User: The target is a bacterial glutamine amidotransferase.

Target sequence: MARLTGRTVAFLTSDKGIEEPELTTPWQAVADEGGTPVLVSAQPGTVSAVNNDLDPGGDYPVDRTLDQVSADDFDALVIPGGTVNADTLRTQEGAQALVKAFVGAGKPVAAICHGPWTLIEAGVVDGVTLTSYPSLATDLRNAGAAWVDREVVVAQTGGSTLITSRDPDDLPAFCAAVVDAVAG

Starting binder: QEPDTPGMNAAELEAYIERREAEGARAAGSASGEERRAFEEEMERLRLRLNPLRDFAERREREEREERRQ

The predicted pose of the binder on its target:
Amino acid sequence: MARLTGRTVAFLTSDKGIEEPELTTPWQAVADEGGTPVLVSAQPGTVSAVNNDLDPGGDYPVDRTLDQVSADDFDALVIPGGTVNADTLRTQEGAQALVKAFVGAGKPVAAICHGPWTLIEAGVVDGVTLTSYPSLATDLRNAGAAWVDREVVVAQTGGSTLITSRDPDDLPAFCAAVVDAVAG
Amino acid sequence: QEPDTPGMNAAELEAYIERREAEGARAAGSASGEERRAFEEEMERLRLRLNPLRDFAERREREEREERRQ
Repeated sequence: MARLTGRTVAFLTSDKGIEEPELTTPWQAVADEGGTPVLVSAQPGTVSAVNNDLDPGGDYPVDRTLDQVSADDFDALVIPGGTVNADTLRTQEGAQALVKAFVGAGKPVAAICHGPWTLIEAGVVDGVTLTSYPSLATDLRNAGAAWVDREVVVAQTGGSTLITSRDPDDLPAFCAAVVDAVAG
Repeated sequence: QEPDTPGMNAAELEAYIERREAEGARAAGSASGEERRAFEEEMERLRLRLNPLRDFAERREREEREERRQ
């Protein structure tokens, strides 16, 4: 039996600069276990990805916009990185509110690479041990987190499981943790 | 910069991947180990792009059928 049958997982991005494997690999991991991944962004249309921050990747249709969704619609939230993607995403009040709502509902949240910038804005990292792309370590410490250099960290924030990883090399560990949290 | 498969839907990307696989097969006997690894990595990236595109297309098709019934 597939582990995520009947589970719906929101993938939250801004409009461009998404680190492509951080979207597509966890997407495949959820789908391979029978779950339903859904792309959520601020605007309808398409979003665009890159590889290694700078090399053009694919573009992807938006399934749902932020004003169309709530945490009640999903079982978990995944936030891919990419420097430009995350820098834009963290400014979006709808993205911040969605993260807060997942944590308030006790639902898993996962963020990789620069994705934790949005967690800072949502105010959900104080007192939490986590990781990220290494350049965010000072930001996360200033927000009250304990930053560690590990390929995946599984922690608790407000009764929710928070999963973080550093970069695409960590995707096998990241995806395993995401599937475990969503199945549980 | 523009995406490297700009605007392709799932069917267009499938056809593109088939063409690229055929090109790789024709070149296989003359490719270095490094060239083969780079090609395999590119093909894996392209194949992973299909999942979100197929999922979107299937949702749109299901929604259109439901609207016609109403």

Model: All structures and binding changes here are computed, reflecting how a structure prediction model judges each variant's interface, and none is measured.

User: Is T5→V/P6→A/P52→M in the binder likely to hurt the interaction?

Model: No, it should help. P52, in the binder's second helix, touches the target's W27 and Y60, and the longer, flexible methionine also reaches L23 and T24. In the binder's N-terminal loop, A6 forms a backbone hydrogen bond with the target's D59 as G7 loses one, while V5 makes no lasting contact. Fuller hydrophobic packing is a plausible cause, though no substitution can be credited alone. This variant becomes the parent sequence.

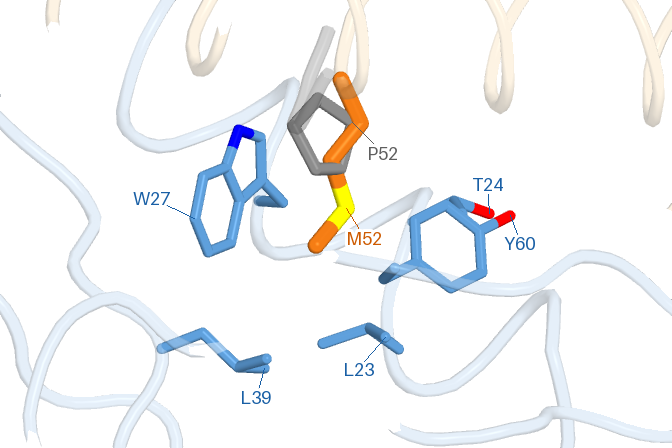
P52→M beside the target's L23, T24, W27, L39 and Y60, with the old side chain gray, the new one orange and target residues blue. Only one of the repeated predictions is pictured each time, with dashes for its possible hydrogen bonds; the text follows the consensus of the predictions, so the two can differ.

User: Could L48→H cost the binder some of its grip?

Model: Yes, the predicted grip loosens sharply. L48, also in the second helix, rests against the target's Q28, whereas histidine only grazes T24 and T25. A flat, polar ring seems a poor replacement for leucine here, so L48 stays.

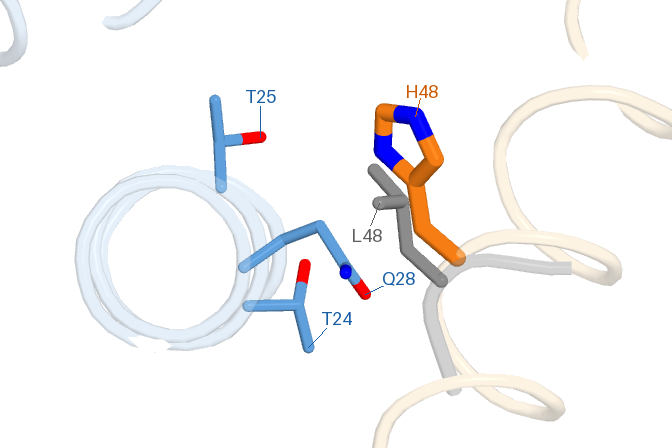
L48→H with the target's T24, T25 and Q28.

User: What's R59→W likely to do to binding?

Model: Likely diminish it greatly. The binder's R59 forms a salt bridge with the target's D63 and a hydrogen bond to the backbone of P37. Tryptophan lacks arginine's charge and flexible reach, which may be why the model finds no reliable placement for this variant.

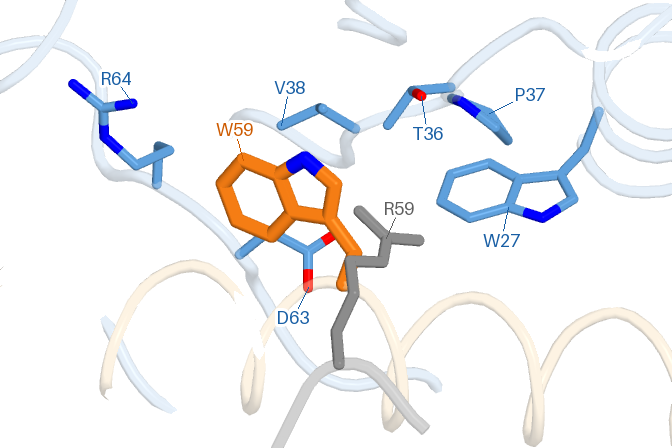
R59→W with the target's W27, T36, P37, V38, D63 and R64.

User: Is the L48→F variant a stronger or weaker binder than the parent sequence?

Model: Much weaker, by prediction. Leucine's contact with the target's Q28 gives way to an uncertain binding pose. Phenylalanine is hydrophobic too, so size and shape probably matter at this position.

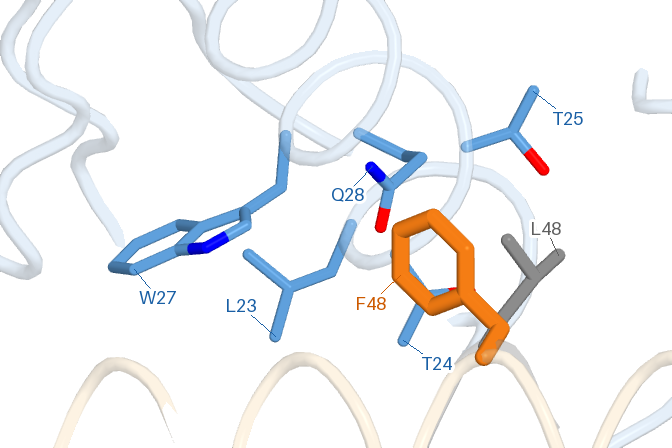
L48→F, laid onto the parent's pose, with the target's L23, T24, T25, W27 and Q28.

User: How does N51→S/M52→F/F56→T affect the thermodynamic favourability of binding?

Model: It is predicted to be about the same. The binder's S51 keeps asparagine's hydrogen bond to the target's Q28. F52 gives up the target's T24 but adds L39 and P61, while the small T56 retains only P61 of the four residues F56 touched. The binder's R49 also loses its salt bridge to the target's E20. The new ring may compensate for the one removed, but with no net gain the parent sequence stands.

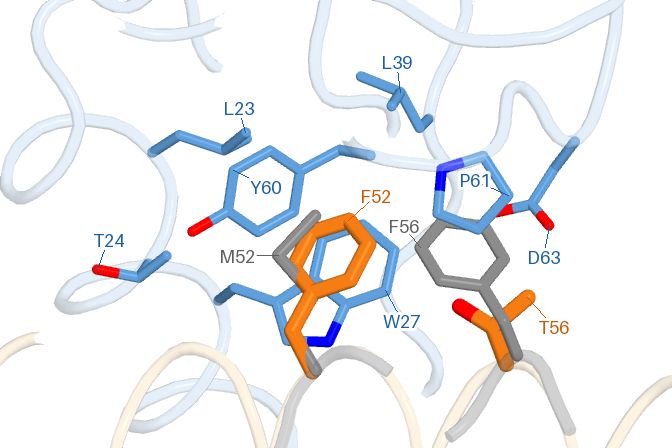
M52→F and F56→T with the target's L23, T24, W27, L39, Y60, P61 and D63.

User: What does E63→D do to binding?

Model: Nothing notable; predicted binding holds steady. The binder's position 63 has no persistent target contact with either acidic side chain, so shortening it would be expected to matter little. E63 stays.

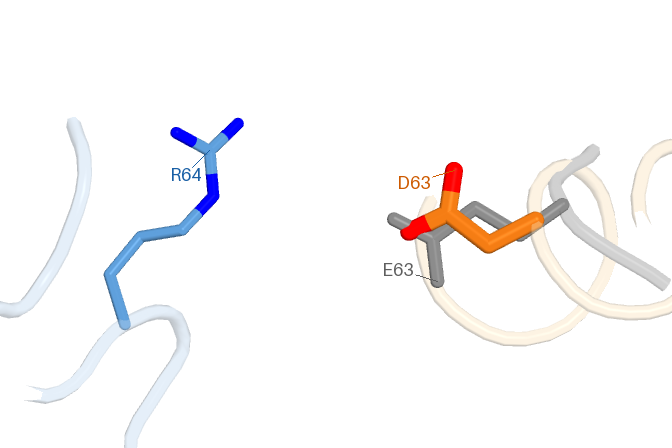
E63→D with the target's R64.

User: Is A6→V likely to harm the interaction?

Model: No, it probably stays the same. The binder's loop trades its backbone hydrogen bond with the target's D59 for valine's contact with the target's P56. The exchange appears roughly even, and A6 is kept.

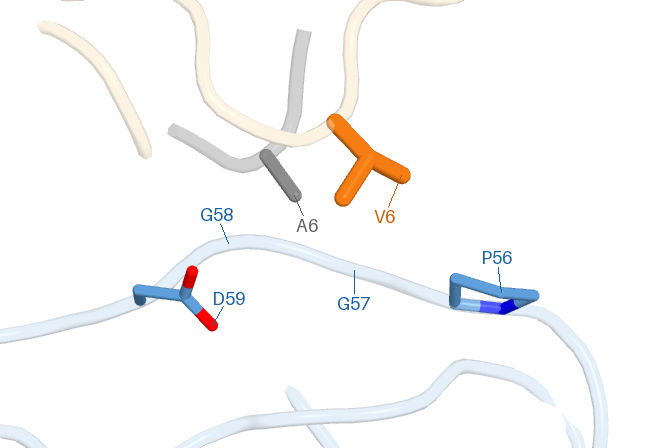
A6→V with the target's P56, G57, G58 and D59.

User: Could G7→E/F56→A/R59→E loosen the binder's hold?

Model: Yes, the modelled hold is far looser, with no dependable pose. G7 only brushed the target's D59, but alanine removes the ring that lay against the target's W27, L39, P61 and D63. Glutamate at binder position 59 also puts a negative charge where arginine paired with that D63. Repulsion and lost packing are both plausible, and their shares can't be separated.

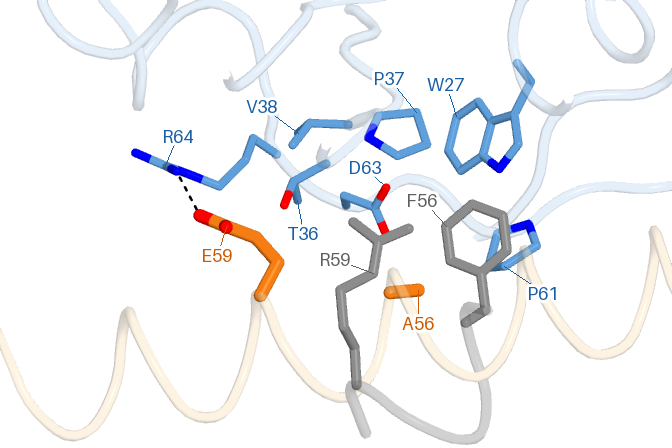
F56→A and R59→E with the target's W27, T36, P37, V38, P61, D63 and R64.

User: What's R49→W likely to do?

Model: Likely very little to binding. The binder's R49 pairs with the target's E20 and lies along G57, G58 and Y60. Tryptophan loses the salt bridge but keeps the G58 and Y60 contacts and hydrogen bonds to the backbone of the target's D59. The charge therefore seems replaceable, though R49 remains in the parent sequence.

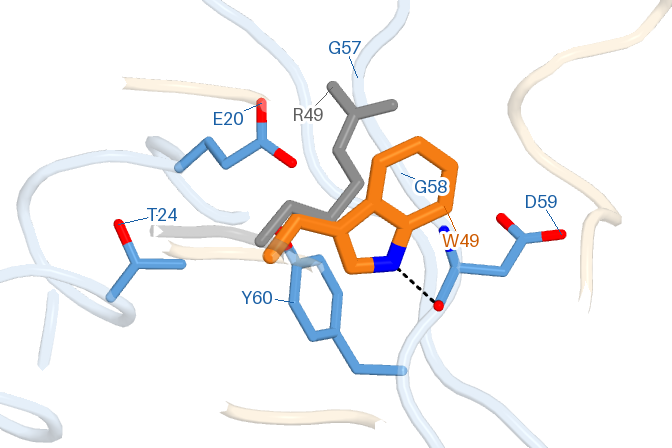
R49→W with the target's E20, T24, G57, G58, D59 and Y60.

User: Does R45→T make a stronger or weaker binder than the parent sequence?

Model: Neither; the two are predicted to be on par. Arginine, in the binder's second helix, just grazes the target's N51, and threonine grazes that residue and E20. Such marginal contacts probably contribute little, and the substitution isn't adopted.

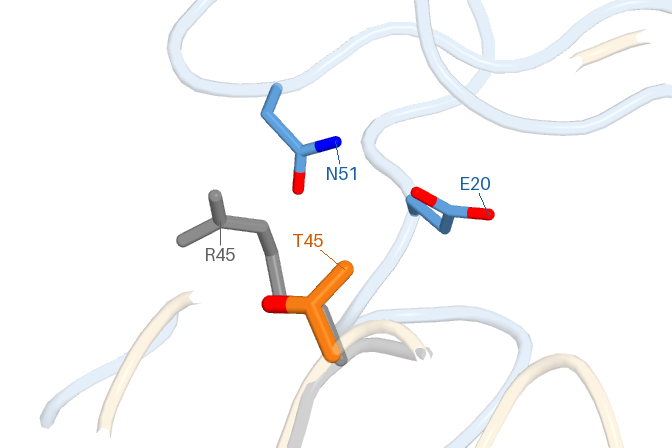
R45→T with the target's E20 and N51.

User: How does F56→Y affect the favourability of binding?

Model: It goes down in the prediction. Tyrosine keeps phenylalanine's contacts with the target's W27, P61 and D63 and adds a hydrogen bond to the P61 backbone, but loses L39. Accommodating the hydroxyl may cost more in packing than the bond returns, so the parent sequence is unchanged.

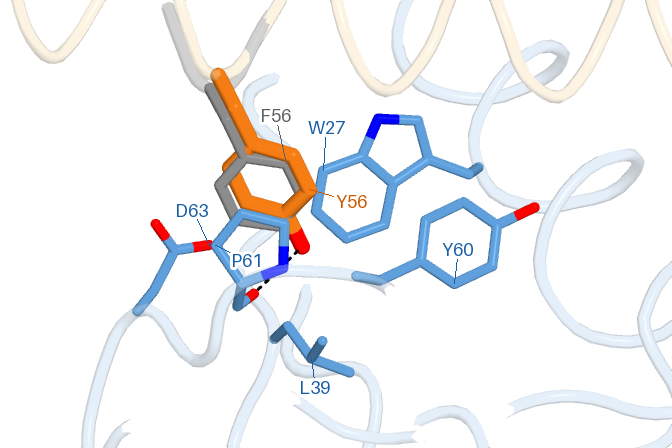
F56→Y with the target's W27, L39, Y60, P61 and D63.

User: What does L48→A do to binding?

Model: It weakens predicted binding a great deal. Alanine no longer reaches the target's Q28 and scarcely touches T24, and the binder's N51 loses its hydrogen bond to Q28 as well. With a small side chain faring as badly as the two rings, leucine's particular shape appears to matter.

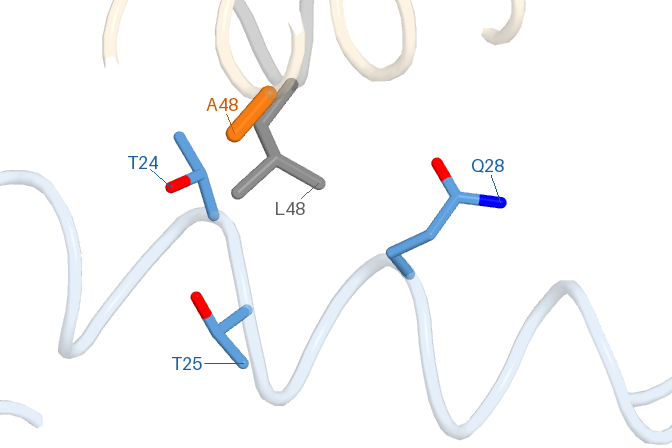
L48→A with the target's T24, T25 and Q28.

User: Would R49→I hurt the interaction?

Model: Yes, it likely hurts badly. Arginine's contacts with the target's E20, G57, G58 and Y60 give way to a complex the model cannot place with confidence. Lost charge alone is an unlikely reason, since tryptophan was tolerated. The shorter, β-branched isoleucine may lack the reach and hydrogen bond donor that the other two share.

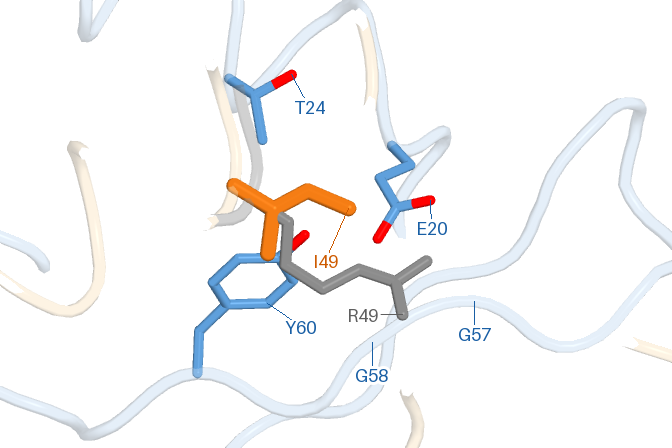
R49→I with the target's E20, T24, G57, G58 and Y60.

User: Could E2→R cost the binder some grip?

Model: No, the predicted grip tightens. Neither side chain at this position in the N-terminal loop holds onto the target, but the binder's neighbouring Q1 gains hydrogen bonds to the backbone of the target's P56 and G57. The charge reversal may reposition the loop or suit the acidic target surface nearby, though direct contacts don't explain the gain. R2 joins the parent sequence.

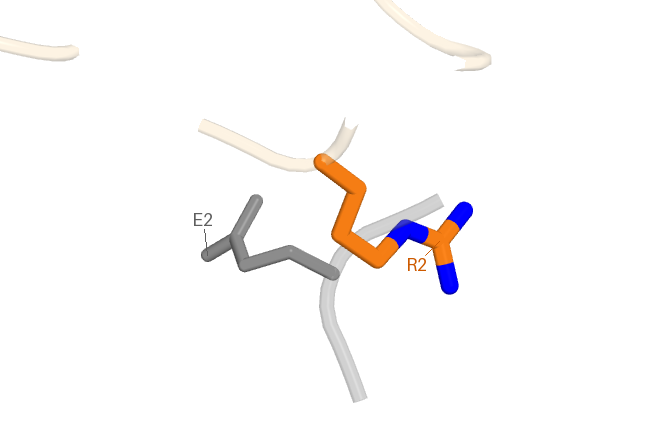
E2→R, with no target residue close enough to be drawn.

User: What's R45→Y/L48→Q/R59→Q likely to do to binding?

Model: Likely reduce it severely, leaving no trustworthy pose. In the parent sequence, R45 touches the target's N51, L48 meets Q28, and R59 bonds to P37 and D63. Glutamine makes position 48 polar and position 59 neutral. Both were sensitive to single substitutions and are likely suspects, but none of the three changes is isolated here.

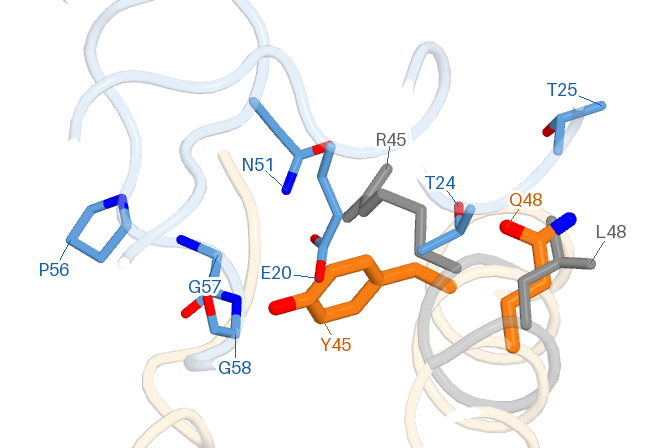
R45→Y and L48→Q, laid onto the parent's pose, with the target's E20, T24, T25, N51, P56, G57 and G58.

User: Is the F56→Q variant stronger or weaker than the parent sequence?

Model: Stronger, as modelled. In this parent, F56 touches only the target's P61 and D63. Glutamine keeps both, reaches W27, and hydrogen bonds to D63 and the P61 backbone. The binder's M52 swaps the target's T24 for L39, while Q1 loses its two recent hydrogen bonds. Tyrosine also bonded to P61 yet fared worse, so the advantage may lie in a slimmer, flexible amide that engages D63 too. Q56 is carried forward.

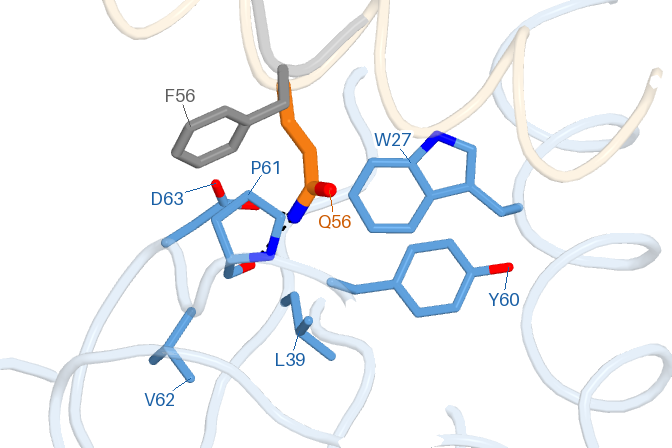
F56→Q with the target's W27, L39, Y60, P61, V62 and D63.

User: How does A6→Y change the favourability of binding?

Model: It is computed to fall. Tyrosine keeps the backbone hydrogen bond with the target's D59 and adds contacts with its P56 and G57. However, the binder's R49 loses touch with G57, and its R59 loses the bond to P37 and sits near the target's like-charged R64. The bulky ring may shift the binder at the expense of more valuable contacts, so A6 stays.

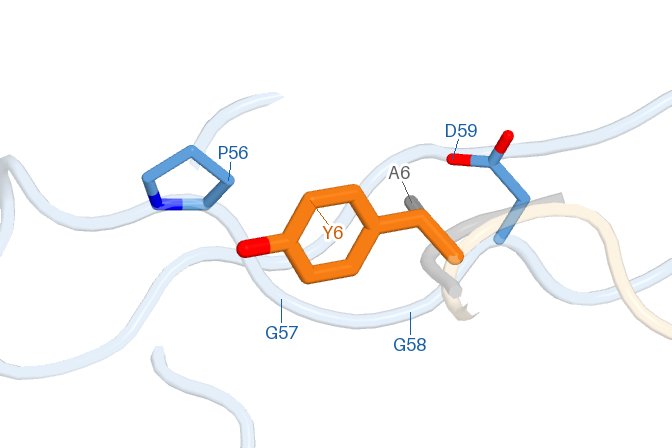
A6→Y with the target's P56, G57, G58 and D59.

User: Which design comes out best overall?

Model: The one carrying E2→R/T5→V/P6→A/P52→M/F56→Q, which has a confidently modelled interface and is predicted to bind far better than the starting design.

Final binder: QRPDVAGMNAAELEAYIERREAEGARAAGSASGEERRAFEEEMERLRLRLNMLRDQAERREREEREERRQ

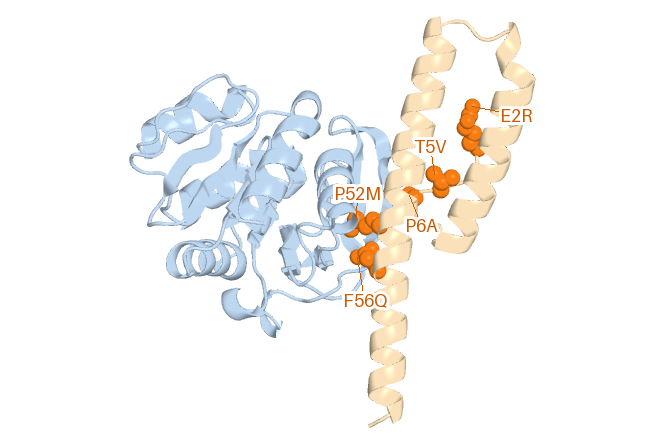
The final complex, with the target pale blue, the binder pale orange and the side chains that differ from the start shown as orange spheres.

User: What does this target want from a binder?

Model: The predictions favor an interface carried by the binder's second helix. They favor leucine at 48 against the target's Q28, and a sizeable hydrophobic residue such as methionine at 52 over L23, W27, L39 and Y60, although position 52 was never changed alone. Position 49 appears to need a large side chain that can donate a hydrogen bond, either arginine or tryptophan. Glutamine at 56 and arginine at 59 suit the target's D63 and the backbone at P61 and P37. The binder's N51, L53 and D55 add contacts with the target's Q28, Y60 and W27, respectively.

In the binder's loop, the predictions favor arginine over glutamate at 2 and a small residue at 6, while positions 45 and 63 in the helix tolerate the modest changes tried. They argue against replacing L48 or R59, and against isoleucine at 49 or tyrosine at 6 or 56.